Side-chain changes in a minibinder against the E9imm peptide

The starting design was a helical minibinder of 91 residues, modelled with its second and third helices lying against the E9imm peptide from Streptomyces. The structures and binding effects described here may be plausible, but all were computed and none was measured.

Target sequence, which may be one domain of the protein: MRPMEMSRAEAAALVQRIMDADYASKDEVDGWLGRLDRALACPSGHVSGLIFWPPERELSADEVVGQALAYRPIPLGGRAESETR

Starting binder sequence: PSLEELLEEAKAEHERLEKIADELTERELRAFKAQVKELDDMAEAQHRRGEISDSYYELVYYNVREFLLFITKNTRLARERARRASGGNNQ

A model of the two together, with the target as the first chain:
Amino acid sequence: MRPMEMSRAEAAALVQRIMDADYASKDEVDGWLGRLDRALACPSGHVSGLIFWPPERELSADEVVGQALAYRPIPLGGRAESETR
Amino acid sequence: PSLEELLEEAKAEHERLEKIADELTERELRAFKAQVKELDDMAEAQHRRGEISDSYYELVYYNVREFLLFITKNTRLARERARRASGGNNQ
């Protein structure tokens, strides 16, 4: 079991900052998106896709985090190889 | 249009919209987002085919990211203005 690096509230706050353009640089946003993908157990680029190119409708920050968490239904203790079988 | 023309058109439109950001409607922001999508799709396709350099693709990508952040923020603000206007507070 890995310790969580970011709470759900922290993840939602970070998504909200991206949506509000509350950043100093592109590199900062890229770093935040990477942290979100890792913290929410998503493939690289998944969170940015939910933010900028949602498939059906625009999402709130909370909805982005919720959908990102739903991407990997395997419990946190699971291994990625159990998904690939 | 060429990828370079799409990039320059999107940059010009972004500058124009920035000047009137507090008056933008959701419809106007959706139109700009469609313009940005055309640019992004063309850049990705040309890069995948080896028709543009990595550095030029990165330049386009940097601009697209800025346009999308502008659109996302201002869409939220436009929604707030419309909600307030339907409540009779504005104008």

From binder helix 2, Lys33 and Lys37 rested against target Trp53, and Lys33 also hydrogen-bonded to the backbone of target Phe52. Helix 3 supplied the rest of the interface. Its Leu68 covered target Phe52 and Trp53, while its Leu69 sat among target Tyr23, Val29 and Phe52. Binder Tyr62, Thr72 and Lys73 touched target Lys26, Met19 and Ala21, respectively. Binder Arg65, Arg76 and Arg79 formed salt bridges with target Asp30, Asp20 and Glu58, in that order, and Arg65 also leaned on target Phe52. Every mutation below was in the binder, and each variant was built on and compared with the baseline, the best design up to that point.

Variant 1. Arg65→Lys, Leu69→Ile and Lys73→Phe, all on helix 3, lowered the predicted affinity. The original residues had paired with target Asp30, nestled beside target Val29 and Phe52, and touched target Ala21. Lysine kept the charge and isoleucine the hydrophobicity, though with different shapes, while phenylalanine replaced a flexible chain with a ring. The model could not place the variant reliably, so no new contacts explained the loss. The starting design remained the baseline.

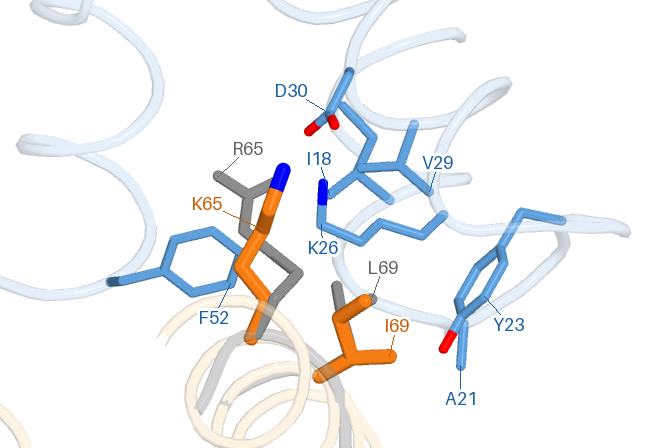
Leu69→Ile and Arg65→Lys laid onto the baseline's pose near target Tyr23, Val29, Asp30 and Phe52, with old side chains gray, new ones orange and target residues blue. Each close-up shows one of several predicted models, with close polar atoms joined by dashes; a bond that most other predictions lack is treated as absent in the text.

Variant 2. With Arg65→Tyr, Leu69→Lys and Arg79→Glu, the binder was less likely to bind, by the model. No dependable complex emerged, but the old contacts suggested reasons. The arginines that had paired with target Asp30 and Glu58 were gone, and Glu79 would have faced a like charge. Lys69 would also have brought a charge into the hydrophobic patch around target Val29 and Phe52. None of these mutations was kept.

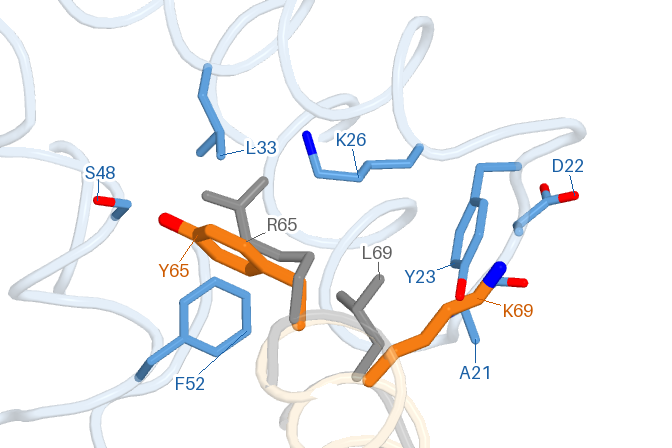
Leu69→Lys and Arg65→Tyr laid onto the baseline's pose near target Tyr23, Lys26, Leu33 and Phe52.

Variant 3. Arg65→Lys, Leu69→Ile and Lys73→Tyr left the predicted affinity about the same. Lys65 preserved the salt bridge to target Asp30, Ile69 kept the leucine's partners and added target Ala21, and Tyr73 lay against target Asp20 and Ala21. Binder Glu66 also gained a salt bridge to target Lys26. Only a hydroxyl at position 73 separated this sequence from variant 1, so a more polar ring may have been easier to accommodate beside the target's aspartate. The baseline did not change.

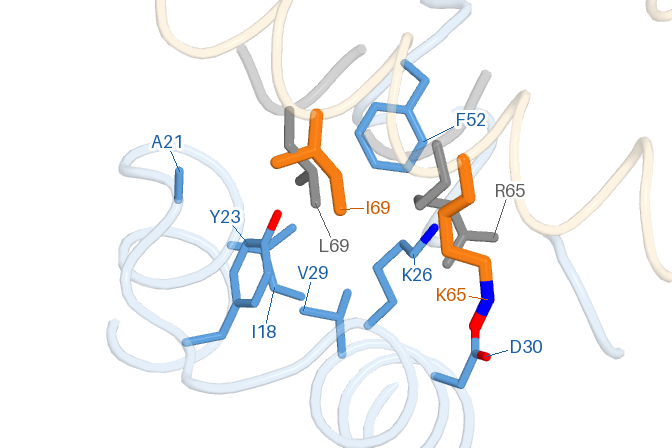
Leu69→Ile and Arg65→Lys beside target Ala21, Tyr23, Val29, Asp30 and Phe52.

Variant 4. Combining Tyr61→Glu, Tyr62→Asp, Leu68→Trp and Lys73→Trp gave a much lower predicted affinity. Tyr61 had made no lasting contact, Tyr62 and Lys73 had touched target Lys26 and Ala21, and Leu68 had fitted against target Phe52 and Trp53. Tryptophan may have been too bulky for that fit, but the variant's placement was uncertain and no mutation could be singled out. The set was dropped.

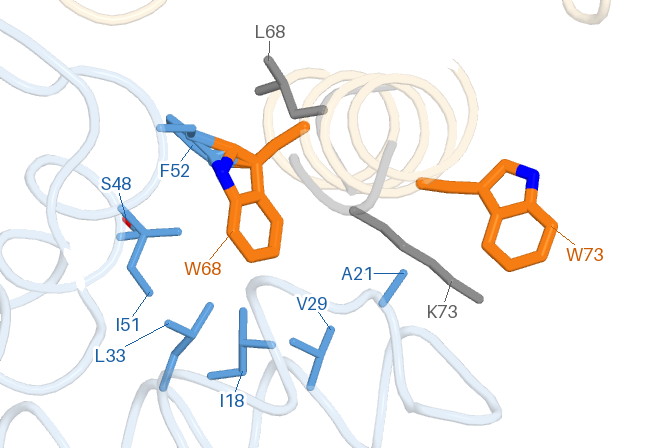
Leu68→Trp and Lys73→Trp with target Ile18, Ala21, Leu33, Ile51 and Phe52.

Variant 5. Lys33→Tyr and Lys37→Tyr on helix 2, with Lys73→Asn and Arg76→Trp on helix 3, made binding far less likely, by the model. The variant had no convincing position on the target. It lacked the helix 2 lysines that had lain along target Trp53, the amine that had bonded to the backbone of target Phe52, and the charge that had paired with target Asp20. Aromatic rings plausibly could not reproduce those interactions, and the starting design stayed in place.

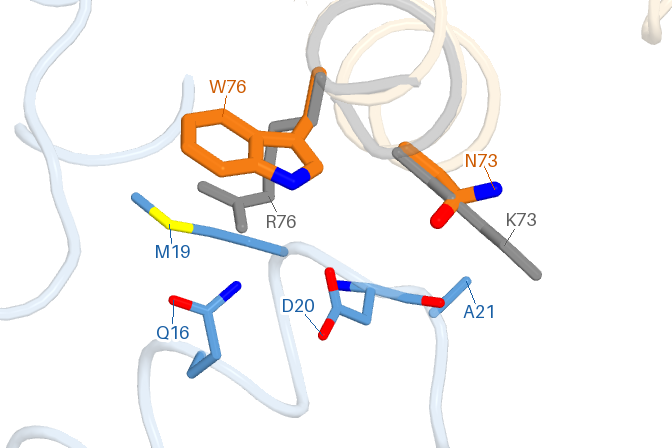
Arg76→Trp and Lys73→Asn laid onto the baseline's pose near target Gln16, Met19, Asp20 and Ala21.

Variant 6. Lys37→Met, Tyr62→Ala, Leu69→Met and Arg76→Tyr sharply lowered the predicted affinity. Alanine removed the ring that had met target Lys26, and tyrosine could not form a salt bridge with target Asp20. The methionines altered the surfaces offered to target Trp53 and to the patch around target Val29. Without a trustworthy complex, the share of each change stayed unknown, and all were discarded.

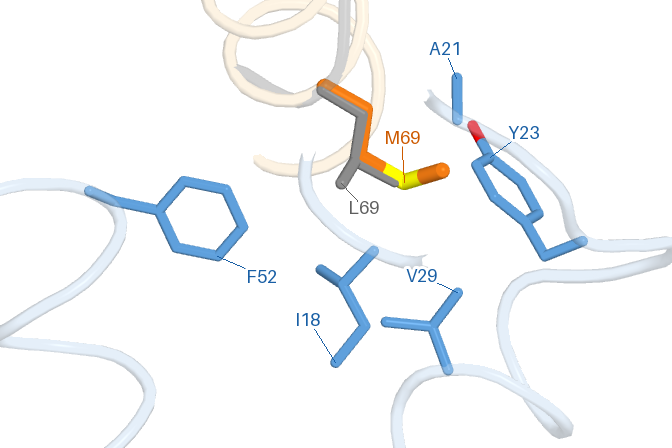
Leu69→Met laid onto the baseline's pose among target Ile18, Ala21, Tyr23, Val29 and Phe52.

Variant 7. Tyr61→Met, Arg65→Phe, Glu66→Asp and Arg76→Ile, all on helix 3, gave a much higher predicted affinity. Position 65 traded its salt bridge for packing across target Val29, Asp30, Leu33 and Phe52, a mostly nonpolar surface suited to a phenyl ring. Asp66 formed a salt bridge with target Lys26, where Glu66 had made no stable contact. Ile76 still touched target Asp20 but could not pair with its charge, and position 61 stayed out of the interface. Burial of nonpolar surface was a likely contributor, though this variant alone could not separate the effects. It became the baseline, with all four mutations carried forward.

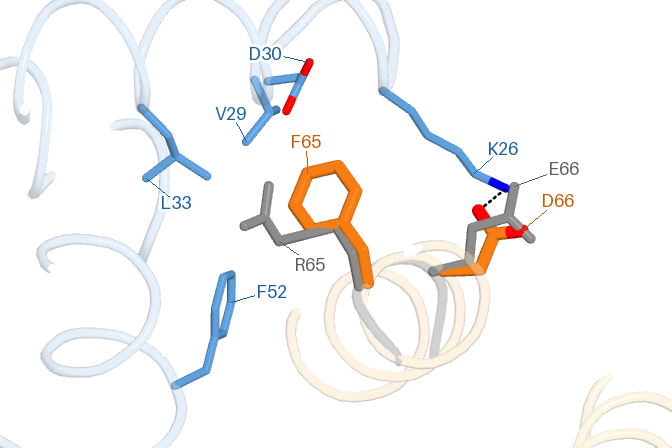
Arg65→Phe and Glu66→Asp near target Lys26, Val29, Asp30, Leu33 and Phe52, with the earlier binder laid onto the variant's pose.

Variant 8. A binder carrying Lys33→Leu, Asp40→Arg and Met61→Arg was far less likely to bind, by the model. Leucine's side chain could not donate the hydrogen bond that Lys33 had made to the backbone of target Phe52. Asp40, also on helix 2, had only grazed target Trp53, and Met61 had had no regular partner. That made position 33 the most obvious suspect, although there was no reliable complex to inspect. Variant 7 remained the baseline.

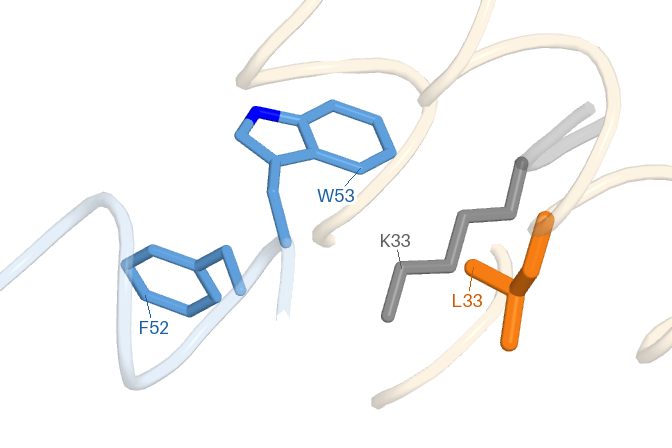
Lys33→Leu laid onto the baseline's pose beside target Phe52 and Trp53.

Variant 9. Lys33→Ile alone gave a much lower predicted affinity. The model no longer settled on a binding position, and this time one mutation was responsible. Lysine had laid its long carbon chain against target Trp53 while its amine reached the backbone of target Phe52. Isoleucine, being shorter, branched and nonpolar, probably could not do both jobs. Lys33 was retained.

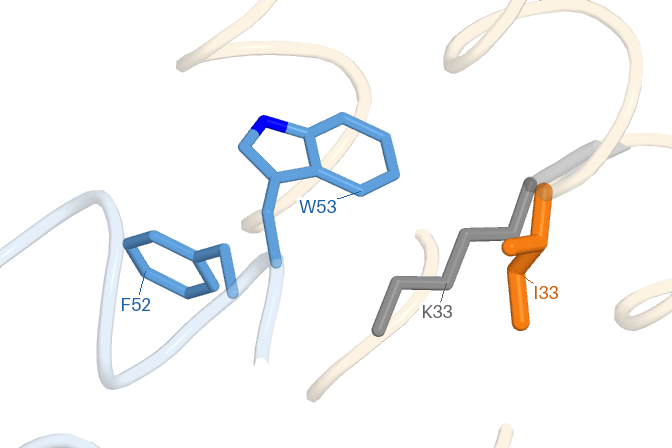
Lys33→Ile laid onto the baseline's pose beside target Phe52 and Trp53.

Variant 10. Lys37→Arg, Phe65→Leu and Ile76→Val made the design much less likely to bind, by the model. The binder shifted on the target. Arg37 only brushed target Trp53 and Pro54, and neither Leu65 nor Val76 held a consistent contact, so their predecessors' packing around target Phe52 and Asp20 was lost. Each mutation preserved charge or hydrophobicity, yet together they disturbed the whole arrangement. They were not carried forward.

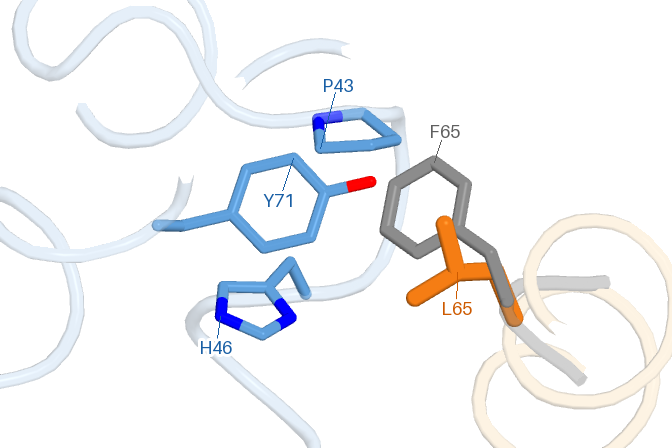
Phe65→Leu with target Pro43, His46 and Tyr71, with the earlier binder laid onto the variant's pose.

Variant 11. Phe65→Arg, a return to the starting residue, greatly lowered the predicted affinity. Arginine recovered the salt bridge to target Asp30 but gave up the ring's packing against target Val29, Leu33 and Phe52. This single change showed that position 65 mattered in variant 7, and it suggested that covering the nonpolar patch was worth more than pairing with the neighbouring charge. Phe65 stayed in the baseline.

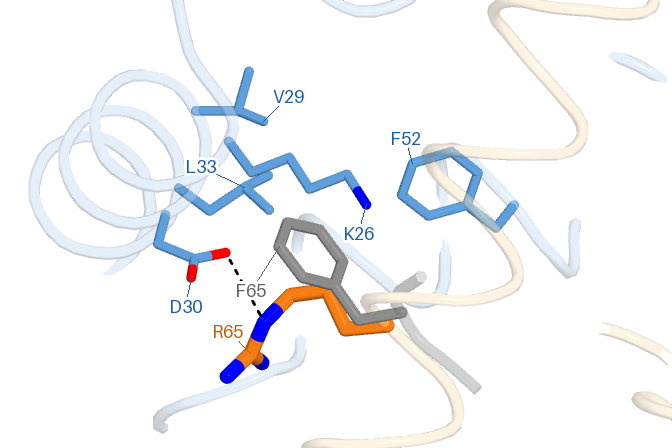
Phe65→Arg among target Lys26, Val29, Asp30, Leu33 and Phe52.

Variant 12. Ile76→Arg, also a return to the starting residue, raised the predicted affinity. Isoleucine had merely rested against target Asp20, whereas arginine kept that contact and added a salt bridge. A positive side chain appeared to suit this acidic spot better than a hydrophobic one. Variant 7 had therefore improved despite its mutation at position 76, a reminder that a favourable combination can hide a costly member. Variant 12 became the baseline.

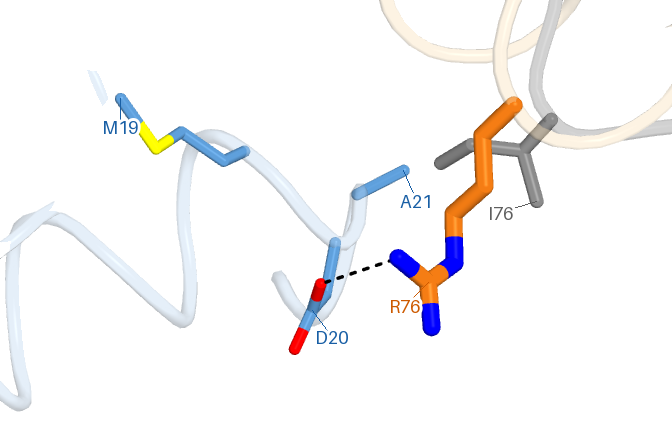
Ile76→Arg beside target Met19, Asp20 and Ala21.

Variant 13. With Tyr62→Ser, Phe65→Leu and Asp66→Glu, the binder was more likely to bind, by the model. Ser62 kept the hydrogen bond to target Lys26 that Tyr62 had made in the baseline, without the ring's packing. Leu65 touched target Lys26, Asp30 and Phe52 but no longer reached Val29 or Leu33, while binder Leu69 picked up target Val29. Glu66 lay against target Lys26 without the former salt bridge, and binder Arg76 lost its pairing with target Asp20. These changes, mostly losses, did not explain the gain. Leu65 had also appeared in variant 10, so its effect may have depended on the accompanying residues. All three mutations entered the baseline.

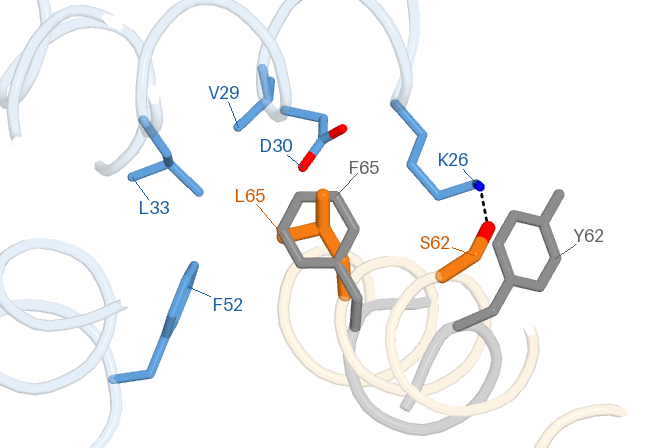
Phe65→Leu and Tyr62→Ser near target Lys26, Val29, Asp30, Leu33 and Phe52.

Variant 14. After Leu65→Asn, the predicted affinity was much lower. Asparagine made only glancing contact with target Asp30 and lost the leucine's packing against target Lys26 and Phe52. The hydrogen bond from binder Ser62 to target Lys26 disappeared too, and the return of binder Arg76's salt bridge to target Asp20 did not compensate. Because asparagine and leucine are similar in size, the result pointed to a need for hydrophobicity here. Leu65 was kept.

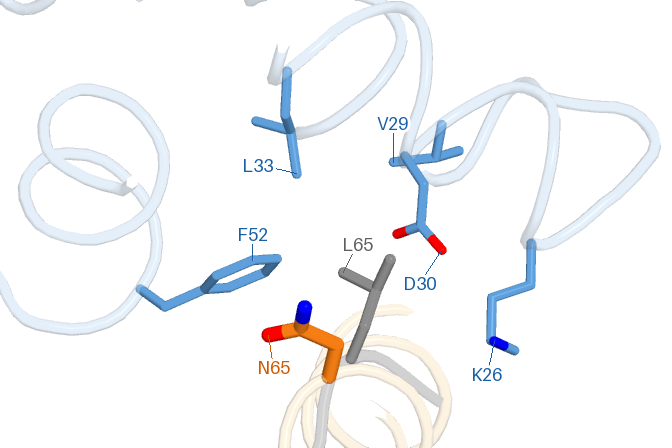
Leu65→Asn among target Lys26, Val29, Asp30, Leu33 and Phe52.

Variant 15. Val36→Ile, on helix 2, left the design about as likely to bind, by the model. Both side chains rested against target Trp53, so the extra carbon seemed to be tolerated without adding much. Binder Arg76 again paired with target Asp20, with no clear overall benefit. Variant 13 remained the baseline.

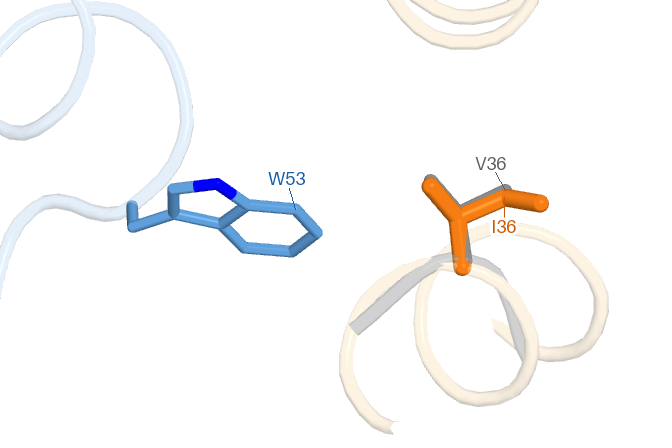
Val36→Ile beside target Trp53.

Variant 16. Lys33→Leu, Leu65→Tyr, Leu68→Val and Arg76→Glu gave a far lower predicted affinity. The mutations removed the hydrogen bond to the backbone of target Phe52, added a polar-tipped ring at the nonpolar patch, shortened the side chain covering target Phe52 and Trp53, and put an acid near target Asp20. Any of these could have contributed, and the model offered no credible complex to distinguish them. The variant was set aside.

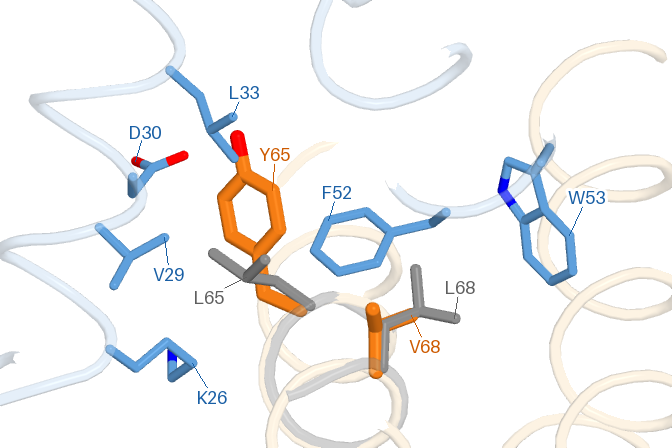
Leu65→Tyr and Leu68→Val laid onto the baseline's pose near target Val29, Asp30, Leu33, Phe52 and Trp53.

The best design overall was variant 13, with a confidently modelled interface and a much higher predicted affinity than the start. Its net mutations were Tyr61→Met, Tyr62→Ser and Arg65→Leu, since positions 66 and 76 had returned to their original residues.

Final binder sequence: PSLEELLEEAKAEHERLEKIADELTERELRAFKAQVKELDDMAEAQHRRGEISDSYYELVMSNVLEFLLFITKNTRLARERARRASGGNNQ

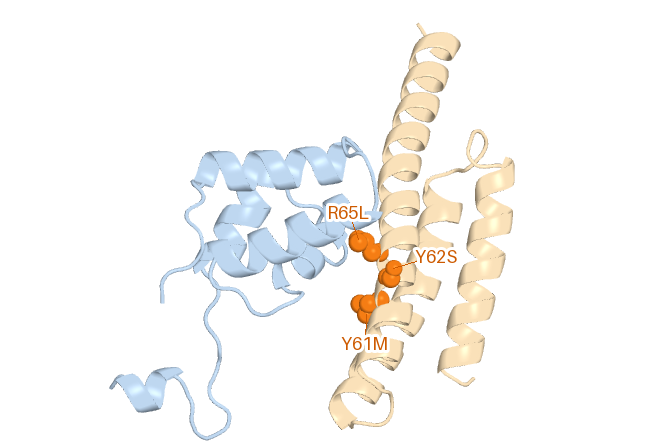
The whole final complex, with the target pale blue, the binder pale orange and the side chains that differ from the start as orange spheres.

The predictions favoured a binder that covered target Phe52, Trp53 and the adjoining nonpolar surface. The clearest preferences were for lysine at binder position 33, able to lie along target Trp53 and bond to the backbone of Phe52, and for a hydrophobic side chain at position 65, either leucine or phenylalanine depending on context. Binder Leu68 and Leu69 completed this core, with Lys37 and either valine or isoleucine at 36 against target Trp53, although positions 37, 68 and 69 were never changed alone.

Around the core, the predictions favoured arginine over isoleucine at binder position 76, near target Asp20, even though its salt bridge came and went. The best design also set polar Ser62 and Glu66 against target Lys26, and Arg79 against target Glu58, but their separate contributions were untested. By the model, the things to avoid were losing Lys33, placing arginine or asparagine at 65 and, less certainly, bringing charge or much greater bulk to 68 and 69 or facing the target's acids with more acids.